# Mutating a minibinder against a bacterial protein

The target is a bacterial carboxymuconolactone decarboxylase-like domain-containing protein, possibly a single domain of it.

Target sequence: MNQKMDILICIGTAVGANCIPCFEHLYEKACAAGLTQEEIKGAVALAERVKQGAHMALKACVNELLDEKETLNAGSCDCTAEGTGSCCA

Starting binder: SSSSSDDDIKKILKYIAILTPIVEKADAMLKAAASGGGGDITVEDIIKIAEELLKDAVKDVGADDDDFEKLYNIAKELIEIMAASYSS

Structure prediction before any mutation:
Amino acid sequence: MNQKMDILICIGTAVGANCIPCFEHLYEKACAAGLTQEEIKGAVALAERVKQGAHMALKACVNELLDEKETLNAGSCDCTAEGTGSCCA
Amino acid sequence: SSSSSDDDIKKILKYIAILTPIVEKADAMLKAAASGGGGDITVEDIIKIAEELLKDAVKDVGADDDDFEKLYNIAKELIEIMAASYSS
Repeated sequence: MNQKMDILICIGTAVGANCIPCFEHLYEKACAAGLTQEEIKGAVALAERVKQGAHMALKACVNELLDEKETLNAGSCDCTAEGTGSCCA
Repeated sequence: SSSSSDDDIKKILKYIAILTPIVEKADAMLKAAASGGGGDITVEDIIKIAEELLKDAVKDVGADDDDFEKLYNIAKELIEIMAASYSS
């Protein structure tokens, strides 16, 4: 792993942690180290993938547990009988 | 060797995922200290706490000692940047 890769990880972590002063400082450091705009945008995109993946995984877990409990306690519209009639109008 | 760019991307993603919650916790501690509610906690104390959190995270994923040293230096740099931004 080289210096450029370390800077990209720093940038990605700054984006992940929502640290604006970190990103501003590291952007200048990245430019001084010779990183291109494409490389910096790539690190930001990777950080956004990490944030989105973690958010989606947690939301899925939360929704399953809450929906499972709500389904057991309250009725819901369930459209499973396509051949016998339509539901969910 | 084999497809190094794909392996590099996966490594960057893994490191960002490990570091982000540690840096977020350090940010919260720095904000508390800056508002005067954190007692006598110093930037060095926060870095030591982050080091301990990183040791636990690296142990859980089975990363090498070289990986730990790199992750620690990254976390320390980020914490120092945050601390500088909060001191006026």

Nothing here is measured in an experiment: all structures and binding effects are computed predictions.

## Round 1

What happens if we mutate isoleucine 16 to tyrosine, in the binder's first helix? The design scores far below the start, which remains our template, the best design so far. Isoleucine rests against the target's Gly12, Ala47 and Val50; tyrosine trades Val50 for Ile9 and Leu46. This spot probably suits isoleucine's particular shape.

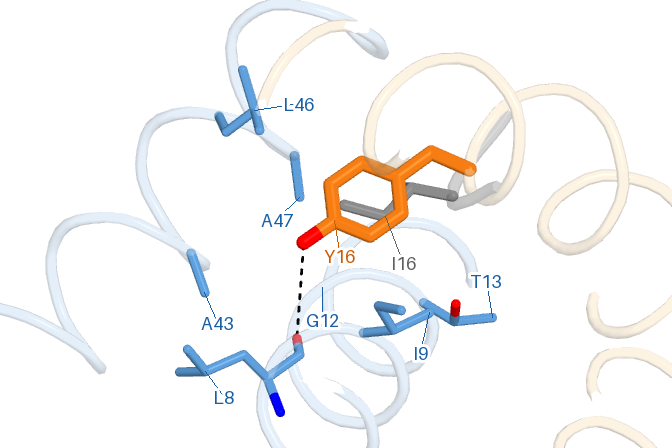
Isoleucine 16 (gray) to tyrosine (orange), with target residues including Ile9, Gly12, Leu46 and Ala47 in blue. Dashes in these pictures mark polar contacts in a single prediction; the text goes by what most predictions agree on, which may be fewer bonds.

## Round 2

What about lysine 11 to arginine, leucine 13 to phenylalanine and, in the third helix, isoleucine 81 to valine? The result scores about level with the template, which stays. Arg11 still meets target Met5, and Phe13 keeps target Leu46, Arg49 and Val50. The shorter Val81 retains target Cys22 and His25 but loses Leu26.

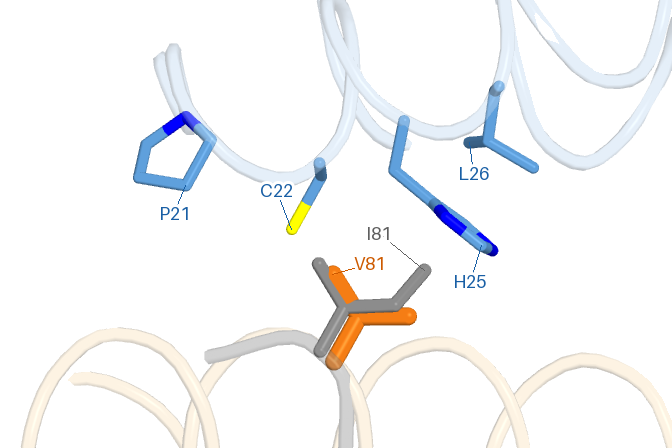
Isoleucine 81 to valine, beside target Cys22, His25 and Leu26.

## Round 3

How does glutamate 77 to asparagine fare in the third helix? Predicted binding hardly changes, and we keep the template. A salt bridge to target Lys29 gives way to glancing contact with Leu26 and Lys29, suggesting that this charge pair contributes little.

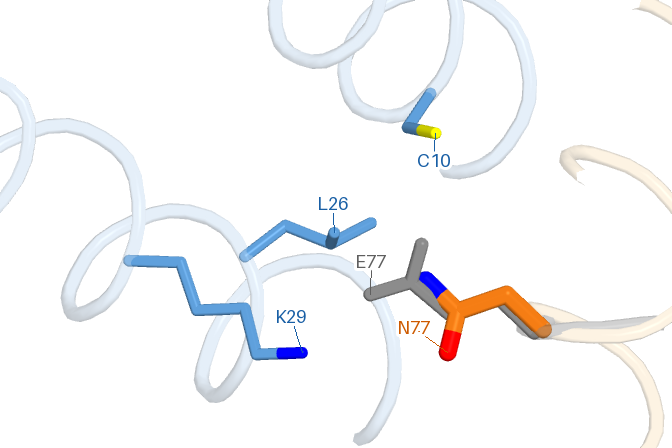
Glutamate 77 to asparagine, near target Leu26 and Lys29.

## Round 4

What do you expect from isoleucine 9 to glutamate, threonine 20 to valine and serine 88 to glutamine? Together they are predicted to improve binding, and all enter the template. Val20 keeps target Gly16 and adds Thr13, where replacing a hydroxyl with a methyl may help packing. Glu9 still lies against target Leu46, the loop residue Gln88 finds no lasting partner, and binder Ala17 gains target Val50. We cannot credit any single mutation.

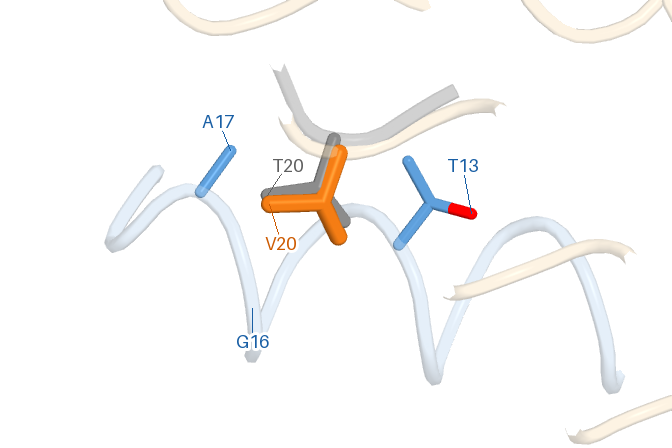
Threonine 20 to valine, with target Thr13, Gly16 and Ala17.

## Round 5

What does serine 4 to leucine do in the opening loop? It scores about the same and is not kept. Serine has no stable contact, and leucine only grazes target Leu8.

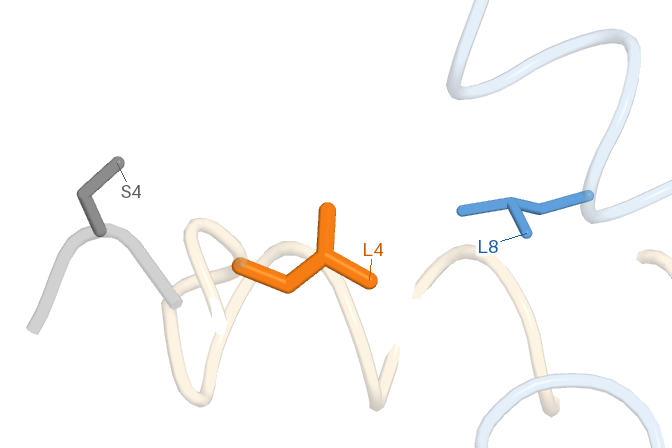
Serine 4 to leucine near target Leu8, with the old binder overlaid on the new pose.

## Round 6

And lysine 70 to serine, in the third helix? This scores above the template and replaces it. Lysine's salt bridge to target Asp6 disappears, and serine merely brushes Met1 and Asp6. Meanwhile binder Ile74 gains target Asp6, and binder Glu9 forms a salt bridge with target Arg49. Perhaps the small, neutral side chain lets the helices settle better.

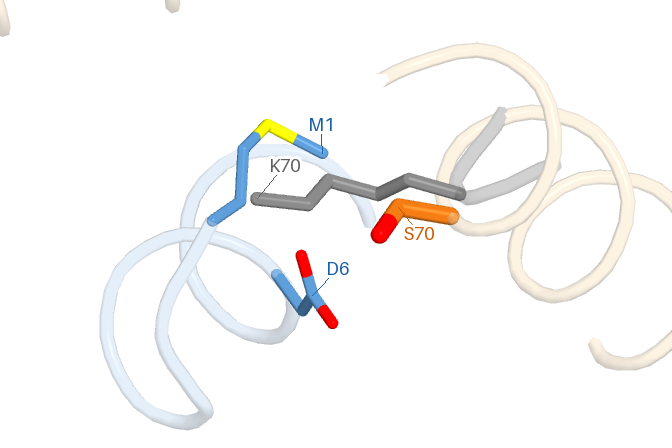
Lysine 70 to serine, beside target Met1 and Asp6.

## Round 7

What if we change leucine 19, serine 70 and leucine 78 to phenylalanine? The trio is predicted to impair binding severely and is dropped. Each ring reaches more of the target: Phe19 adds Ile9, Phe70 presses on Met1, Asp6 and Ile9, and Phe78 adds Cys10, Ala14 and Leu26. Yet binder Ile16 and Ile74 both lose target Ile9, so the bulk may displace existing packing.

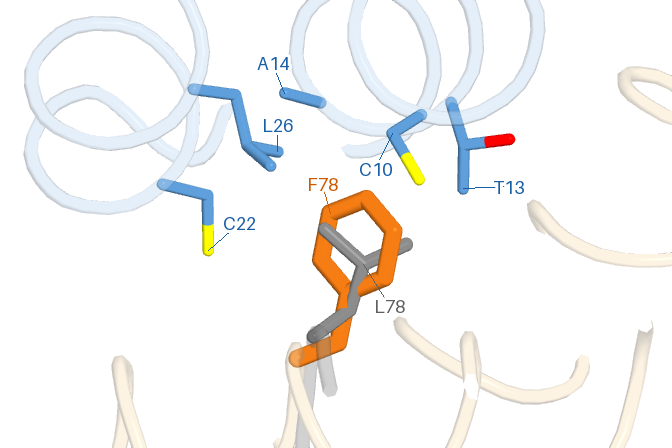
Leucine 78 to phenylalanine, among target Cys10, Thr13, Ala14, Cys22 and Leu26.

## Round 8

Where do leucine 13 to valine, tyrosine 15 to phenylalanine and serine 70 to aspartate take us? They score below the template, which stands. Val13 loses target Arg49 and Val50, and binder Glu9 loses its salt bridge. Phe15 keeps target Met1 and Ile9, while Asp70 touches Met1. Valine may be too short, or aspartate unwelcome near target Asp6.

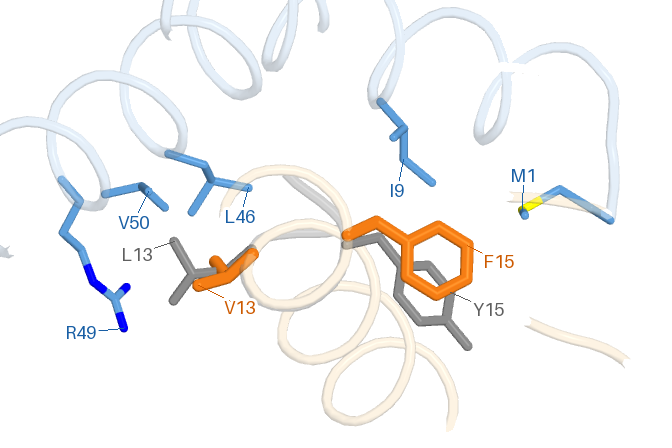
Leucine 13 to valine and tyrosine 15 to phenylalanine, with target Met1, Ile9, Leu46, Arg49 and Val50.

## Round 9

How about glutamate 9 to proline, leucine 19 to phenylalanine and glutamate 77 to arginine? This set scores far below the template and is discarded. Pro9 gives up the bridge to target Arg49 and may disturb its helix. Arg77 turns the bridge to target Lys29 into a meeting of positive charges. Phe19 again gains target Ile9 as binder Ile16 loses it.

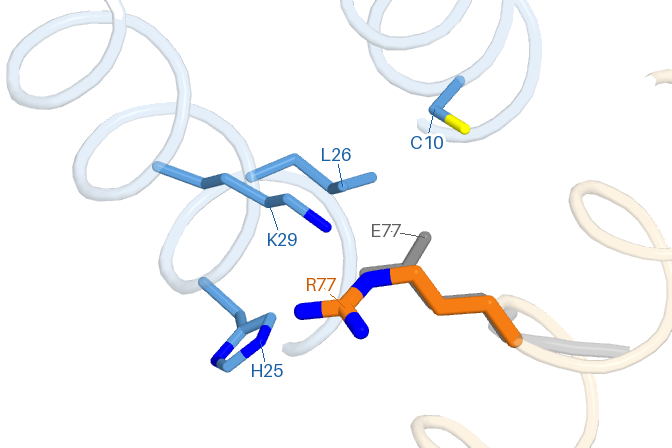
Glutamate 77 to arginine, near target His25, Leu26 and Lys29.

## Round 10

What follows from glutamate 9 to arginine, isoleucine 16 to tryptophan and leucine 78 to isoleucine? They are predicted to impair binding greatly, so none is kept. Arg9 faces the like charge of target Arg49, and Ile78 loses target Cys22. Trp16 hydrogen-bonds to the backbone of target Ile9, but binder Lys11, Ile12 and Leu13 all shed contacts, perhaps levered away by the ring.

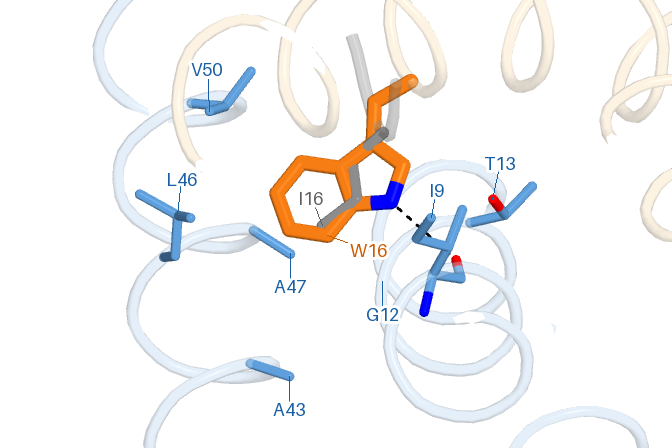
Isoleucine 16 to tryptophan, among target Ile9, Gly12, Leu46, Ala47 and Val50.

## Round 11

What would you guess for leucine 19 to tryptophan, glutamate 77 to methionine and leucine 78 to methionine? They score far below the template, leaving it in place. Both methionines reach target Leu26, but the bridge to Lys29 is gone. Trp19 gains target Ile9 while binder Ile74 loses it, which may again reflect crowding.

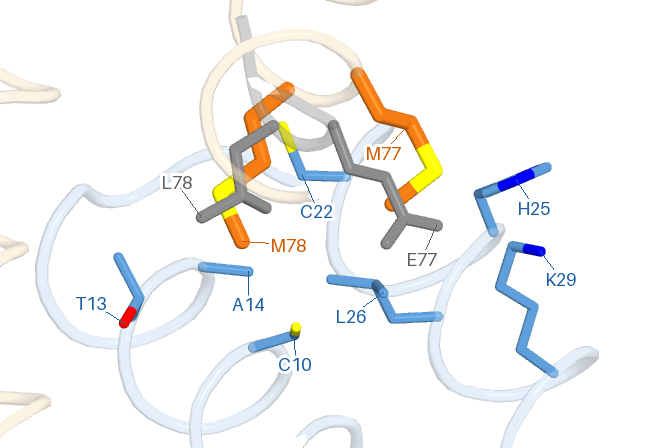
Leucine 78 and glutamate 77 to methionine, with target Thr13, Cys22, Leu26 and Lys29.

## Round 12

How do leucine 13 to phenylalanine, isoleucine 16 to leucine and glutamate 77 to alanine combine? They are predicted to impair binding sharply and are set aside. Phe13 keeps leucine's partners, Ala77 loses touch with the target, and Leu16 leaves target Val50 for Thr13, Leu46 and Ala47. Earlier rounds tolerate Phe13 and the loss of Glu77, so suspicion falls on Leu16, without proof.

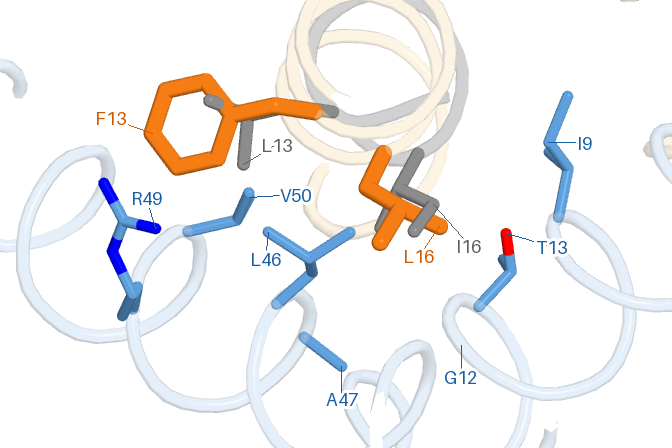
Isoleucine 16 to leucine and leucine 13 to phenylalanine, by target Gly12, Leu46, Arg49 and Val50.

## Round 13

What of isoleucine 74 to valine, glutamate 77 to arginine and isoleucine 81 to threonine, all in the third helix? The design scores below the template and goes no further. Val74 loses target Asp6, and Thr81 loses target His25. Arg77 bridges to target Asp6 but sits near the positive Lys29. Thinner packing and repulsion could both contribute.

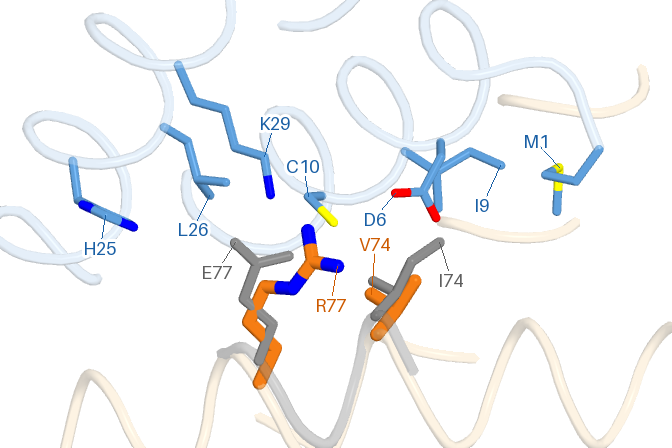
Isoleucine 74 to valine and glutamate 77 to arginine, with target Asp6, Ile9, Cys10 and Lys29.

## Round 14

What happens with isoleucine 16 to histidine, isoleucine 74 to methionine and glutamate 77 to aspartate? They score far below the template, which we retain. Met74 and Asp77 preserve their predecessors' contacts. His16 hydrogen-bonds to the backbone of target Gly12 but loses Ile9, while binder Leu13 and Ala17 leave target Val50. A polar ring probably fits this nonpolar patch poorly.

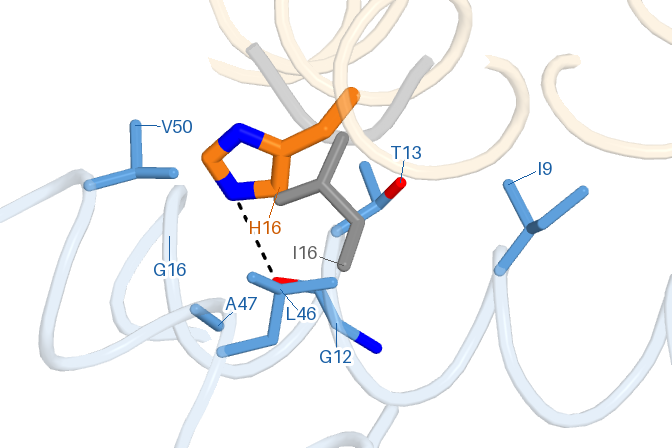
Isoleucine 16 to histidine, near target Ile9, Gly12 and Val50.

## Round 15

And isoleucine 74 to leucine, leucine 78 to tyrosine and isoleucine 81 to valine? These are predicted to impair binding and are not adopted. Tyr78 adds target Cys10, Ala14 and Leu26, but Leu74 loses target Cys10 and Val81 keeps only target His25. The ring's gains apparently fail to offset the losses around it.

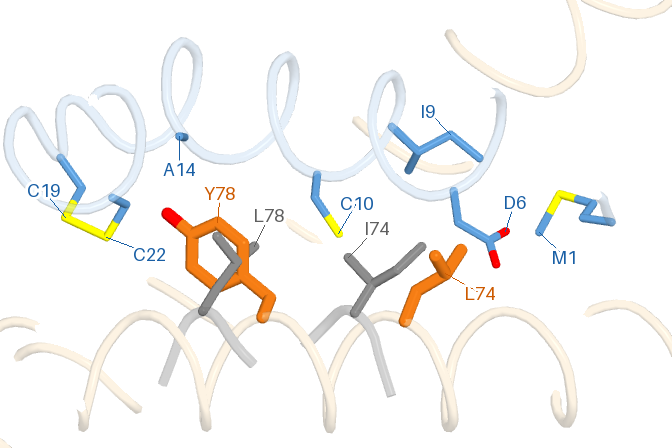
Leucine 78 to tyrosine and isoleucine 74 to leucine, with target Ile9, Cys10, Ala14 and Cys22.

## Round 16

What comes of serine 4 to leucine, isoleucine 12 to alanine and glycine 37 to lysine? The combination scores above the template and takes its place. Ala12 keeps target Ile9 but gives up Met5, Leu8 and Leu46. Leu4 now covers target Met5 and Leu8, and binder Ile16 picks up target Leu46. Lys37, in a loop, has no consistent target partner. Alanine may make room for Leu4, which alone is neutral in round 5, but these effects are not separated.

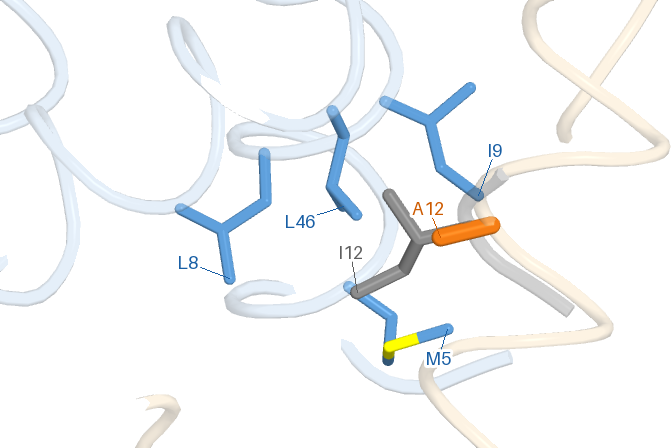
Isoleucine 12 to alanine, beside target Met5, Leu8, Ile9 and Leu46.

## Round 17

How does alanine 17 to leucine fare in the first helix? It scores below the template, so alanine stays. Either residue touches only target Val50, but now binder Leu4 loses target Leu8 and binder Ile16 loses target Ile9. Binder Glu77 also nears the like-charged target Asp6. The extra bulk may shift the binder's seating.

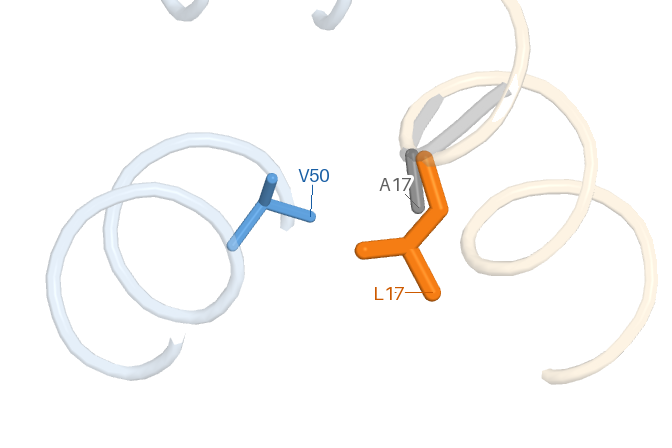
Alanine 17 to leucine, next to target Val50.

## What does this target want?

The best design comes from round 16, carries the mutations of rounds 4 and 6 as well, and scores far above the start, with a confidently predicted interface.

Final binder: SSSLSDDDEKKALKYIAILVPIVEKADAMLKAAASGKGGDITVEDIIKIAEELLKDAVKDVGADDDDFESLYNIAKELIEIMAASYSQ

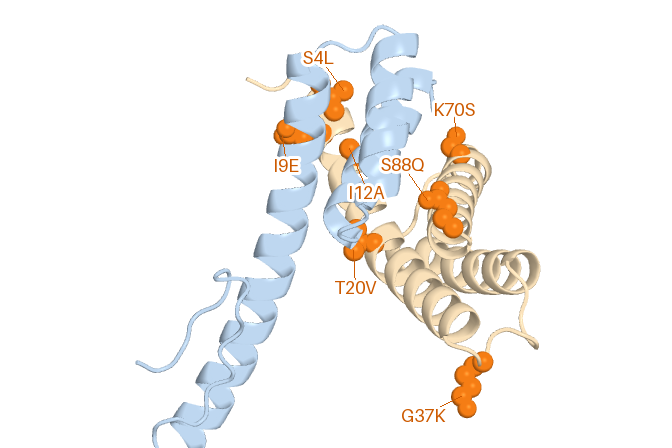
The final complex, with the target pale blue, the binder pale orange and side chains changed from the start as orange spheres.

The predictions favor a largely aliphatic face on two helices. In the first, Ile16 fits against target Ile9, Gly12, Leu46 and Val50. Every design replacing it scores far lower, although only tyrosine is tested alone. Leu13 covers target Leu46 and Arg49, while Leu19, Val20 and Val23 gather around target Thr13. In the third helix, Ile74, Leu78 and Ile81 cover the target surface around Cys10 and Cys22.

Around this core, the favored design has small residues at binder positions 12, 17 and 70, a leucine at 4 reaching target Met5 and Leu8, and a glutamate at 9 facing target Arg49. The salt bridge from binder Glu77 appears dispensable.

The predictions argue against replacing binder Ile16 or enlarging binder Ala17 to leucine. On evidence from combined mutations only, they also disfavor rings at 19, replacements for Leu78, and arginine opposite target Arg49 or Lys29. Here a well-fitting side chain seems to matter more than one that touches more residues.